# Side-chain replacements in a nanobody modelled against a Chitinophagaceae receiver domain

The target was a response regulator receiver domain-containing protein from Chitinophagaceae, and the sequence may cover just one domain of it.

Target: MPLPQPTKILYVDDDMDDRYFMSLSITETGTNADLVCASNGADAIEYLNSINTSDLPALIILDLNMPKWDGTETLHYLKKQPHLADIPVVILTTSNSNADREKCALLGASSYYTKPYRFDEYKQIINSFGSILAHS

Starting nanobody (VHH): QVQLVESGGGLVQAGGSLRLSCAASGFDISDGMMGWYRQAPGKQRELVAAITPGGRALYADFVEGRFTISRGNAKNTVYLQMNSLSVEDTAVYYCATYLFGPPGIPKKYWGQGTQVTVSS

Numbering is sequential along each chain and follows no antibody scheme. All structures and binding effects here were computed, so none should be taken as a laboratory result.

The site centred on a target helix with a hydrophobic patch (Tyr20, Phe21 and Leu24), flanked by Asp17 and Asp18 at one end and Thr27 and Glu28 at the other. The starting nanobody covered the patch with Met33, Tyr98 and Phe100. Its CDR2 met the aspartates, while its framework residues Tyr37 and Leu47 reached target Glu28. Each variant was built from and compared with the best design so far, called the baseline.

## 1. p.Met33Trp

Predicted affinity fell sharply with p.Met33Trp in CDR1, and the starting design remained the baseline. Methionine had rested against target Tyr20, Phe21 and Leu24, whereas the tryptophan variant could not be placed reliably. A rigid double ring probably needed more room than this central position offered.

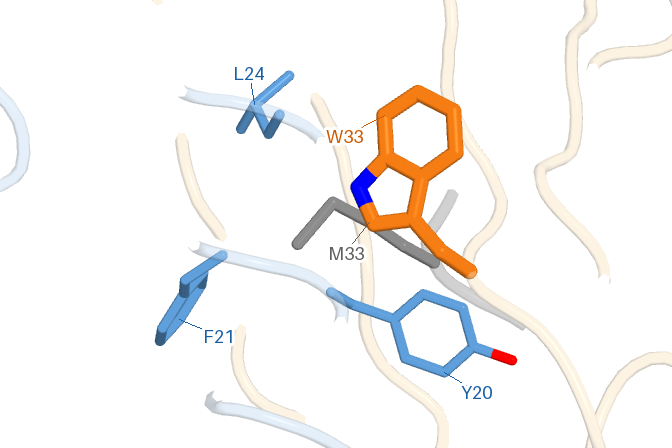
The p.Met33Trp replacement, with the old side chain in gray, the new one in orange and target Tyr20, Phe21 and Leu24 in blue. Dashes in these pictures mark polar contacts in a single prediction; the text goes by what most predictions agree on, which may be fewer bonds.

## 2. p.Arg56His and p.Phe100Asp

Combining p.Arg56His in CDR2 with p.Phe100Asp in CDR3 gave a poorer predicted binder, so neither was kept. Histidine preserved arginine's contact with target Phe21 but lost Asp17 and the salt bridge to Asp18. Phenylalanine had touched target Arg19, Tyr20 and Cys37, while aspartate reached only Tyr20, without the earlier backbone hydrogen bond. Either replacement could have been responsible, and new contacts elsewhere with target Glu28, Arg118 and Asp120 apparently did not compensate.

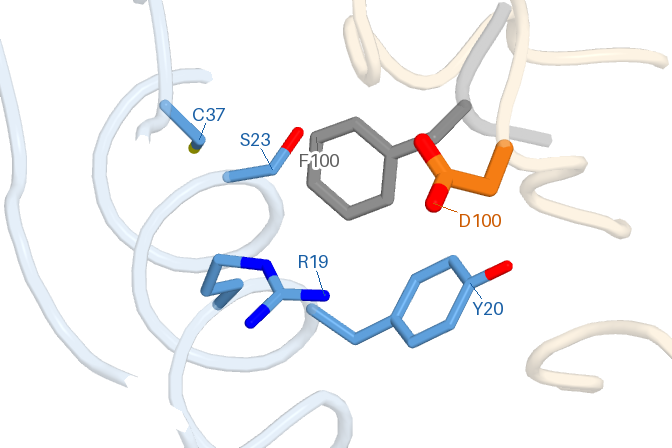
The p.Phe100Asp replacement beside target Arg19, Tyr20, Ser23 and Cys37.

## 3. p.Met33Tyr

The p.Met33Tyr replacement was predicted to weaken binding greatly and was dropped. No dependable complex emerged to compare with methionine's fit against target Tyr20, Phe21 and Leu24. Together with the tryptophan result, this suggested that an aromatic target surface need not welcome an aromatic partner.

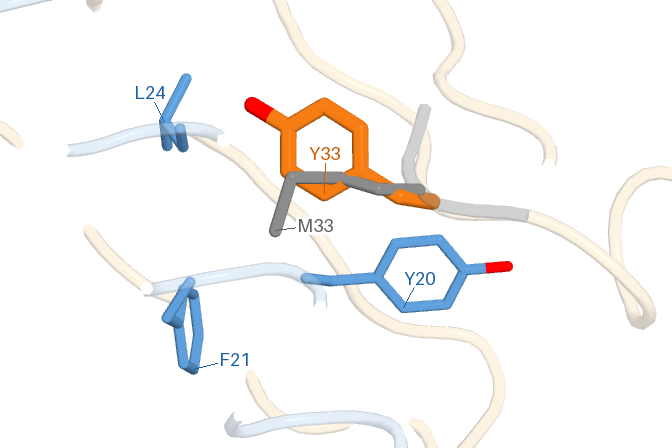
The p.Met33Tyr replacement with target Tyr20, Phe21 and Leu24.

## 4. p.Ala57Thr

With p.Ala57Thr in CDR2, predicted affinity rose, and this variant became the baseline. Neither alanine nor threonine consistently touched the target, so contacts did not explain the gain. A beta-branched residue may have favored an extended backbone between binder Arg56 and Leu58, but that is speculation.

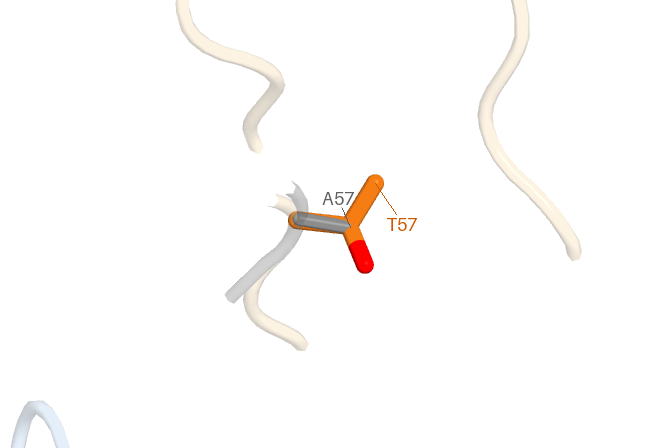
The p.Ala57Thr replacement, with no target residue near enough to draw.

## 5. p.Gly54Pro and p.Tyr98Thr

Together, p.Gly54Pro in CDR2 and p.Tyr98Thr in CDR3 left predicted affinity about the same, and the baseline stood. Proline exchanged glycine's backbone hydrogen bond to target Asp17 for packing against Met16 and Asp17. Threonine retained target Tyr20 but lost Leu24 and the hydrogen bond to Thr27. Elsewhere, binder Pro103 gained target Tyr47, and binder Arg56 lost its salt bridge to target Asp18. The gains and losses may have cancelled.

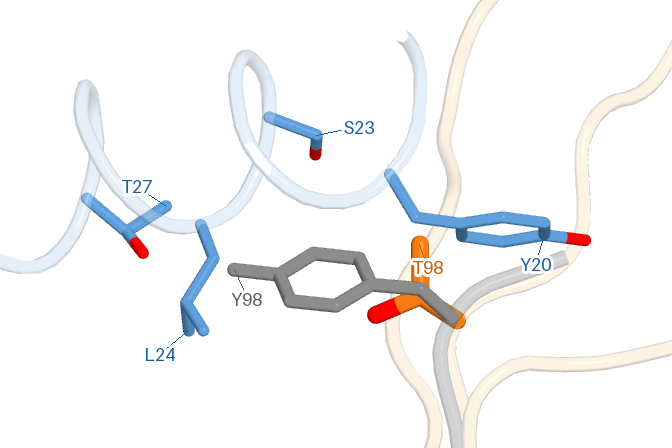
The p.Tyr98Thr replacement near target Tyr20, Ser23, Leu24 and Thr27.

## 6. p.Phe100Tyr and p.Lys108His

The CDR3 pair p.Phe100Tyr and p.Lys108His was predicted to weaken binding and was not retained. Tyrosine kept phenylalanine's contacts with target Arg19 and Tyr20 and made a backbone hydrogen bond to Tyr20, but lost Cys37. Lysine and histidine both only grazed target Thr27. The added hydroxyl or the reduced positive charge could have mattered, but these small contact changes did not settle the cause.

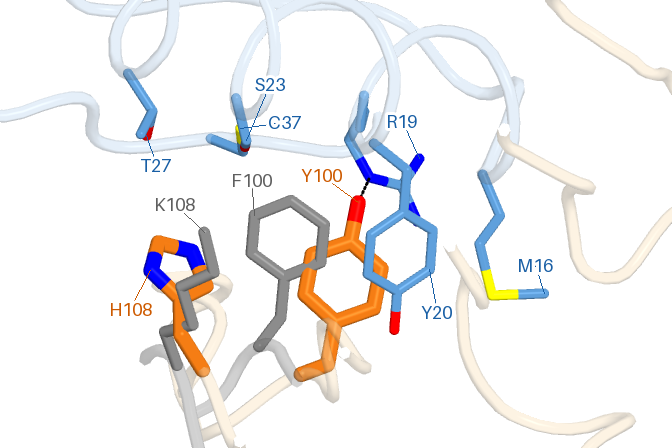
The p.Phe100Tyr and p.Lys108His replacements with target Met16, Arg19, Tyr20, Ser23, Thr27 and Cys37.

## 7. p.Met33Leu and p.Tyr98Leu

The variant carrying p.Met33Leu and p.Tyr98Leu was a better predicted binder, and both leucines joined Thr57 in the baseline. Binder Leu33 touched target Tyr20 and Leu24, as methionine had in the preceding baseline. Binder Leu98 kept target Tyr20, traded Leu24 for Ser23 and gave up the Thr27 hydrogen bond. Binder Pro103 also picked up target Tyr47.

Compact aliphatic side chains may have fitted around target Tyr20 more comfortably. Neither leucine could be credited alone, although the hydrogen bond was evidently dispensable in this combination.

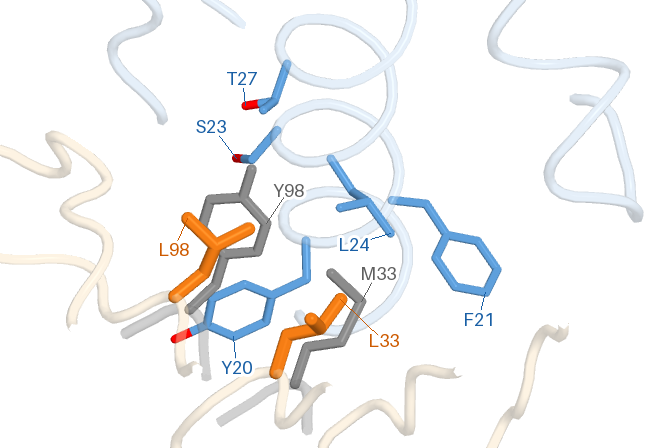
The p.Tyr98Leu and p.Met33Leu replacements against target Tyr20, Phe21, Ser23, Leu24 and Thr27.

## 8. p.Arg56Ser, p.Pro103Gly and p.Lys108His

When p.Arg56Ser, p.Pro103Gly and p.Lys108His were combined, predicted affinity fell steeply, and all three were discarded. Serine still touched target Phe21 but lost Asp17 and the Asp18 salt bridge. Glycine gave up proline's contact with target Tyr47 and only skimmed Val36 and Cys37, while binder position 108 remained marginal at target Thr27. Binder Pro106 also lost target Leu35, and binder Asp61 came near the similarly charged target Asp120.

Removing two positive charges near an acidic site plausibly hurt, though a looser CDR3 could also have contributed.

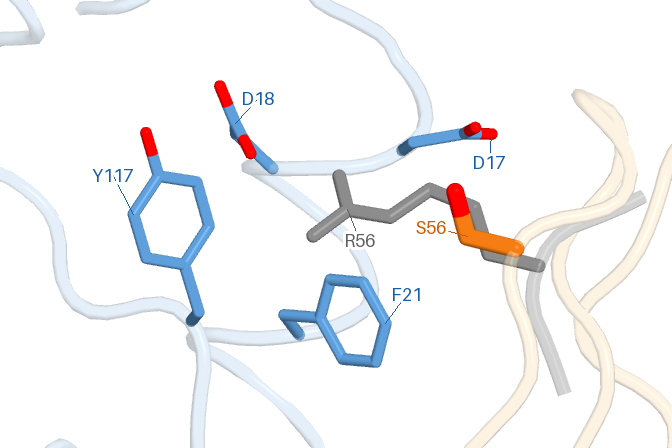
The p.Arg56Ser replacement with target Asp17, Asp18, Phe21 and Tyr117.

## 9. p.Thr52Gly, p.Arg56Lys and p.Ile105Gly

The combination of p.Thr52Gly, p.Arg56Lys and p.Ile105Gly was predicted to strengthen binding and became the baseline. Lysine kept arginine's packing against target Asp17 and Phe21 and its salt bridge to Asp18, adding a salt bridge to Asp15 and a backbone hydrogen bond to Asp17. Binder Gly52 lost threonine's hydrogen bond to target Asp17 and now only brushed Asp17 and Phe21. Binder Gly105 lost isoleucine's faint contact with target Leu35 and Val36.

Elsewhere, binder Leu33, Tyr37 and Leu47 gained packing against target Phe21, Glu28 and Phe119, respectively, while CDR3 released target Cys37 and Tyr47. Trimming side chains may have let the nanobody settle more snugly on the helix, but the three contributions could not be separated.

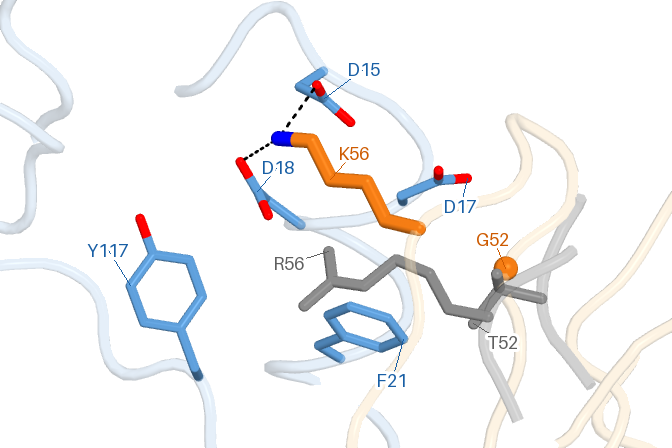
The p.Arg56Lys and p.Thr52Gly replacements beside target Asp15, Asp17, Asp18, Phe21 and Tyr117.

## 10. p.Phe100Leu

Predicted affinity held roughly steady with p.Phe100Leu, so the baseline kept phenylalanine. Both residues lay against target Tyr20 and Ser23 and made a backbone hydrogen bond to Tyr20, although binder Leu98 lost its own contact with that tyrosine. In this background, an aromatic ring at position 100 seemed unnecessary.

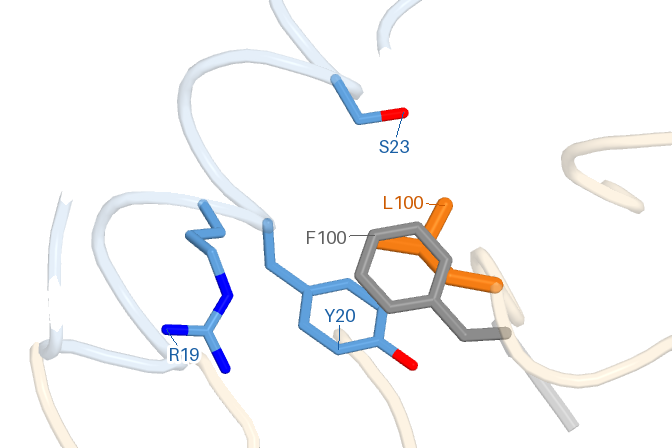
The p.Phe100Leu replacement near target Arg19, Tyr20 and Ser23.

## 11. p.Pro106Asn

In CDR3, p.Pro106Asn gave a comparable predicted binder and was not adopted. Asparagine, like proline, made only glancing contact with target Ser23, consistent with a tolerant position at the rim.

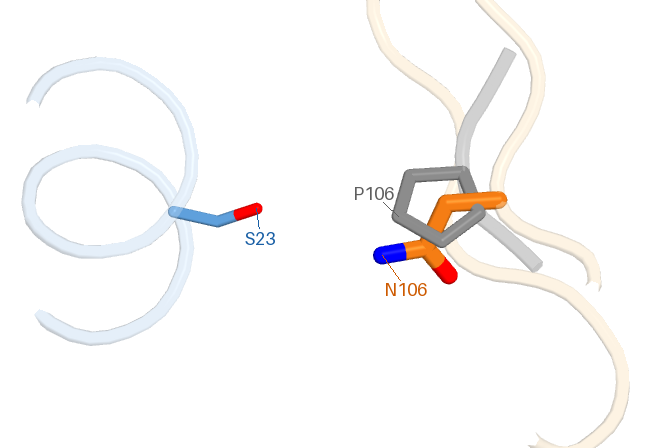
The p.Pro106Asn replacement beside target Ser23.

## 12. p.Pro106Thr

The p.Pro106Thr replacement left predicted affinity essentially unchanged, and proline stayed. Threonine turned the slight contact with target Ser23 into a hydrogen bond. Such bonds often add little at an exposed edge, where they displace bonds to water, and that may have applied here.

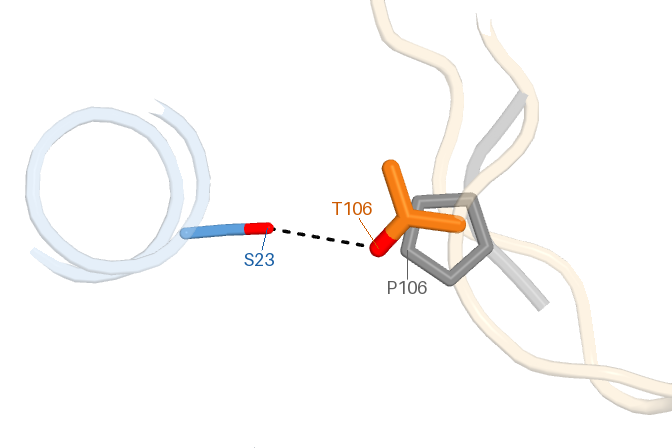
The p.Pro106Thr replacement beside target Ser23.

## 13. p.Ile29Val and p.Lys108Gln

Pairing p.Ile29Val in CDR1 with p.Lys108Gln made little difference to predicted binding, and neither was carried forward. Binder position 29 had no persistent target contact in either form. Glutamine replaced the salt bridge that lysine now made to target Glu28 with light contact at Thr27 and Glu28. That bridge probably contributed little, unless valine offset its loss.

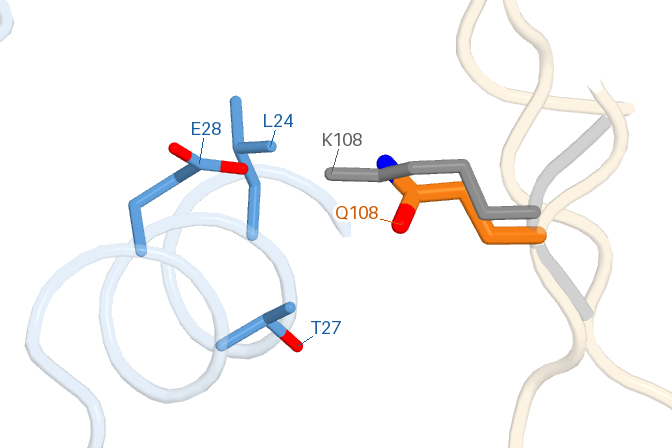
The p.Lys108Gln replacement with target Leu24, Thr27 and Glu28.

## 14. p.Pro53Ala

Predicted affinity fell with p.Pro53Ala in CDR2, so proline was retained. Its ring had nestled against target Met16, Asp17 and Tyr20, whereas alanine offered only a backbone hydrogen bond to Asp17. Binder Lys56 also ended up near the positively charged target Lys115. Proline likely supplied both packing surface and a useful restraint on the loop.

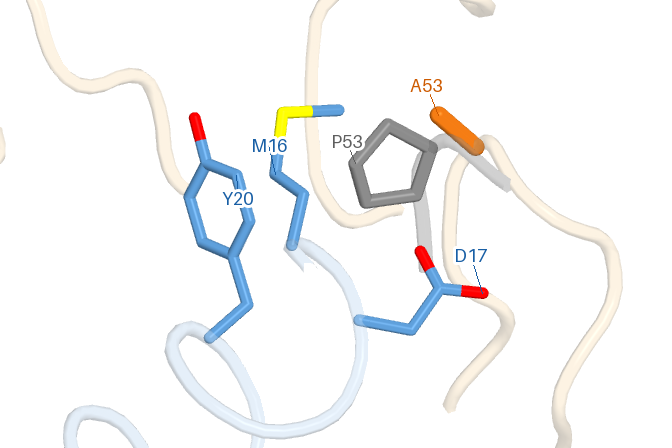
The p.Pro53Ala replacement against target Met16, Asp17 and Tyr20.

## 15. p.Gly32Leu, p.Leu33Tyr and p.Lys56Arg

A variant with p.Gly32Leu, p.Leu33Tyr and p.Lys56Arg was a far poorer predicted binder and was set aside. In the baseline, binder Gly32 had grazed target Tyr20, Leu33 had covered the hydrophobic patch, and Lys56 had bridged target Asp15 and Asp18. The variant had no trustworthy bound arrangement. Tyrosine at 33 was a reasonable suspect given variant 3, but the other replacements may have shared the blame.

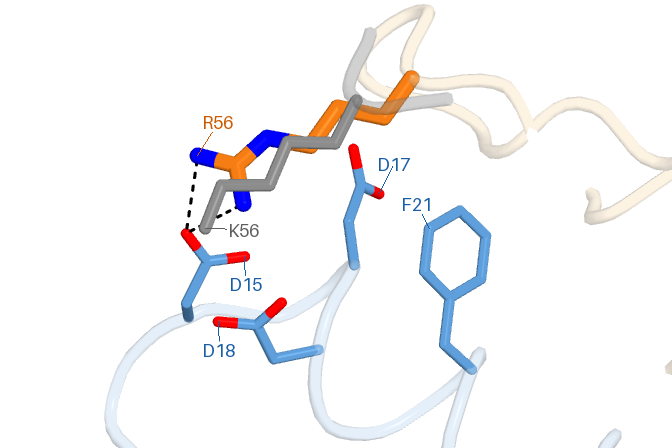
The p.Lys56Arg replacement with target Asp15, Asp17, Asp18 and Phe21.

## 16. p.Gly52Asp

On its own, p.Gly52Asp was predicted to weaken binding severely, and glycine stayed. Glycine had sat just within reach of target Asp17 and Phe21, but the aspartate variant found no convincing placement. Since threonine had been accommodated earlier, repulsion from the target's aspartates seemed a likelier cause than size alone.

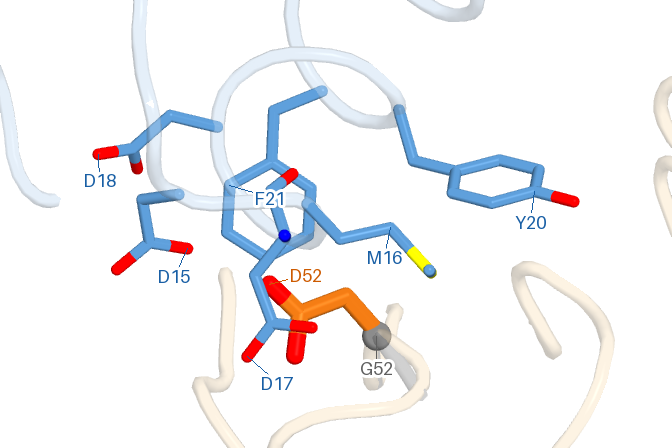
The p.Gly52Asp variant laid onto the earlier design's pose, with target Asp15, Met16, Asp17, Asp18, Tyr20 and Phe21.

## 17. p.Ala50Lys

With p.Ala50Lys in CDR2, predicted affinity fell a long way, leaving the baseline intact. Alanine had lightly touched target Phe21 and Leu24, and the lysine variant's position on the target was too uncertain to assign contacts. A long, charged side chain probably could neither fit nor stay hydrated over that hydrophobic surface.

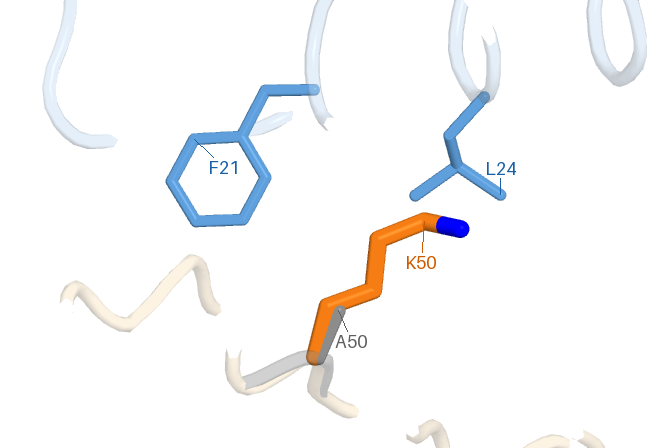
The p.Ala50Lys variant laid onto the earlier design's pose, with target Phe21 and Leu24.

## The resulting design and the target's preferences

The best design was variant 9, a far better predicted binder than the start, with a confidently modelled interface. It carried p.Met33Leu, p.Thr52Gly, p.Arg56Lys, p.Ala57Thr, p.Tyr98Leu and p.Ile105Gly.

Final nanobody: QVQLVESGGGLVQAGGSLRLSCAASGFDISDGLMGWYRQAPGKQRELVAAIGPGGKTLYADFVEGRFTISRGNAKNTVYLQMNSLSVEDTAVYYCATLLFGPPGGPKKYWGQGTQVTVSS

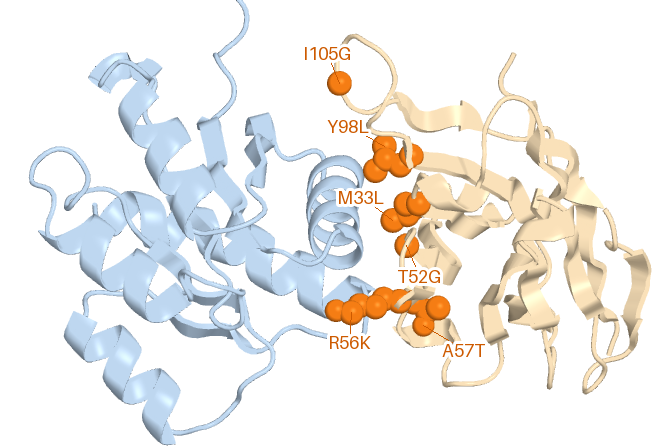
The whole final complex, with the target in pale blue, the binder in pale orange and side chains that differ from the start as orange spheres.

Over target Tyr20, Phe21 and Leu24, the predictions favored moderately sized hydrophobic side chains: leucines at binder positions 33 and 98, with phenylalanine or leucine at 100. At the acidic end, they favored a CDR2 combining Gly52, a well-packed Pro53 and a positive Lys56, with Thr57 helping without steady contact. The backbone of binder residues 54 to 56 hydrogen-bonded to target Asp17.

Binder Leu47, Leu58, Tyr59 and Asp61 also engaged the target segment from Tyr117 to Tyr122, while binder Asp31 and Tyr37 hydrogen-bonded to target Tyr20 and Glu28. These positions were never varied, so their preferences remained untested.

The predictions argued against large aromatics at binder position 33, aspartate at 52, lysine at 50 and alanine at 53. Histidine or serine at 56, aspartate or tyrosine at 100 and histidine at 108 appeared only in poorer combinations, so they warrant caution. Overall, the predictions favored a close hydrophobic fit at the centre and positive charge facing target Asp15 and Asp18, with little reward for polar contacts at the rim.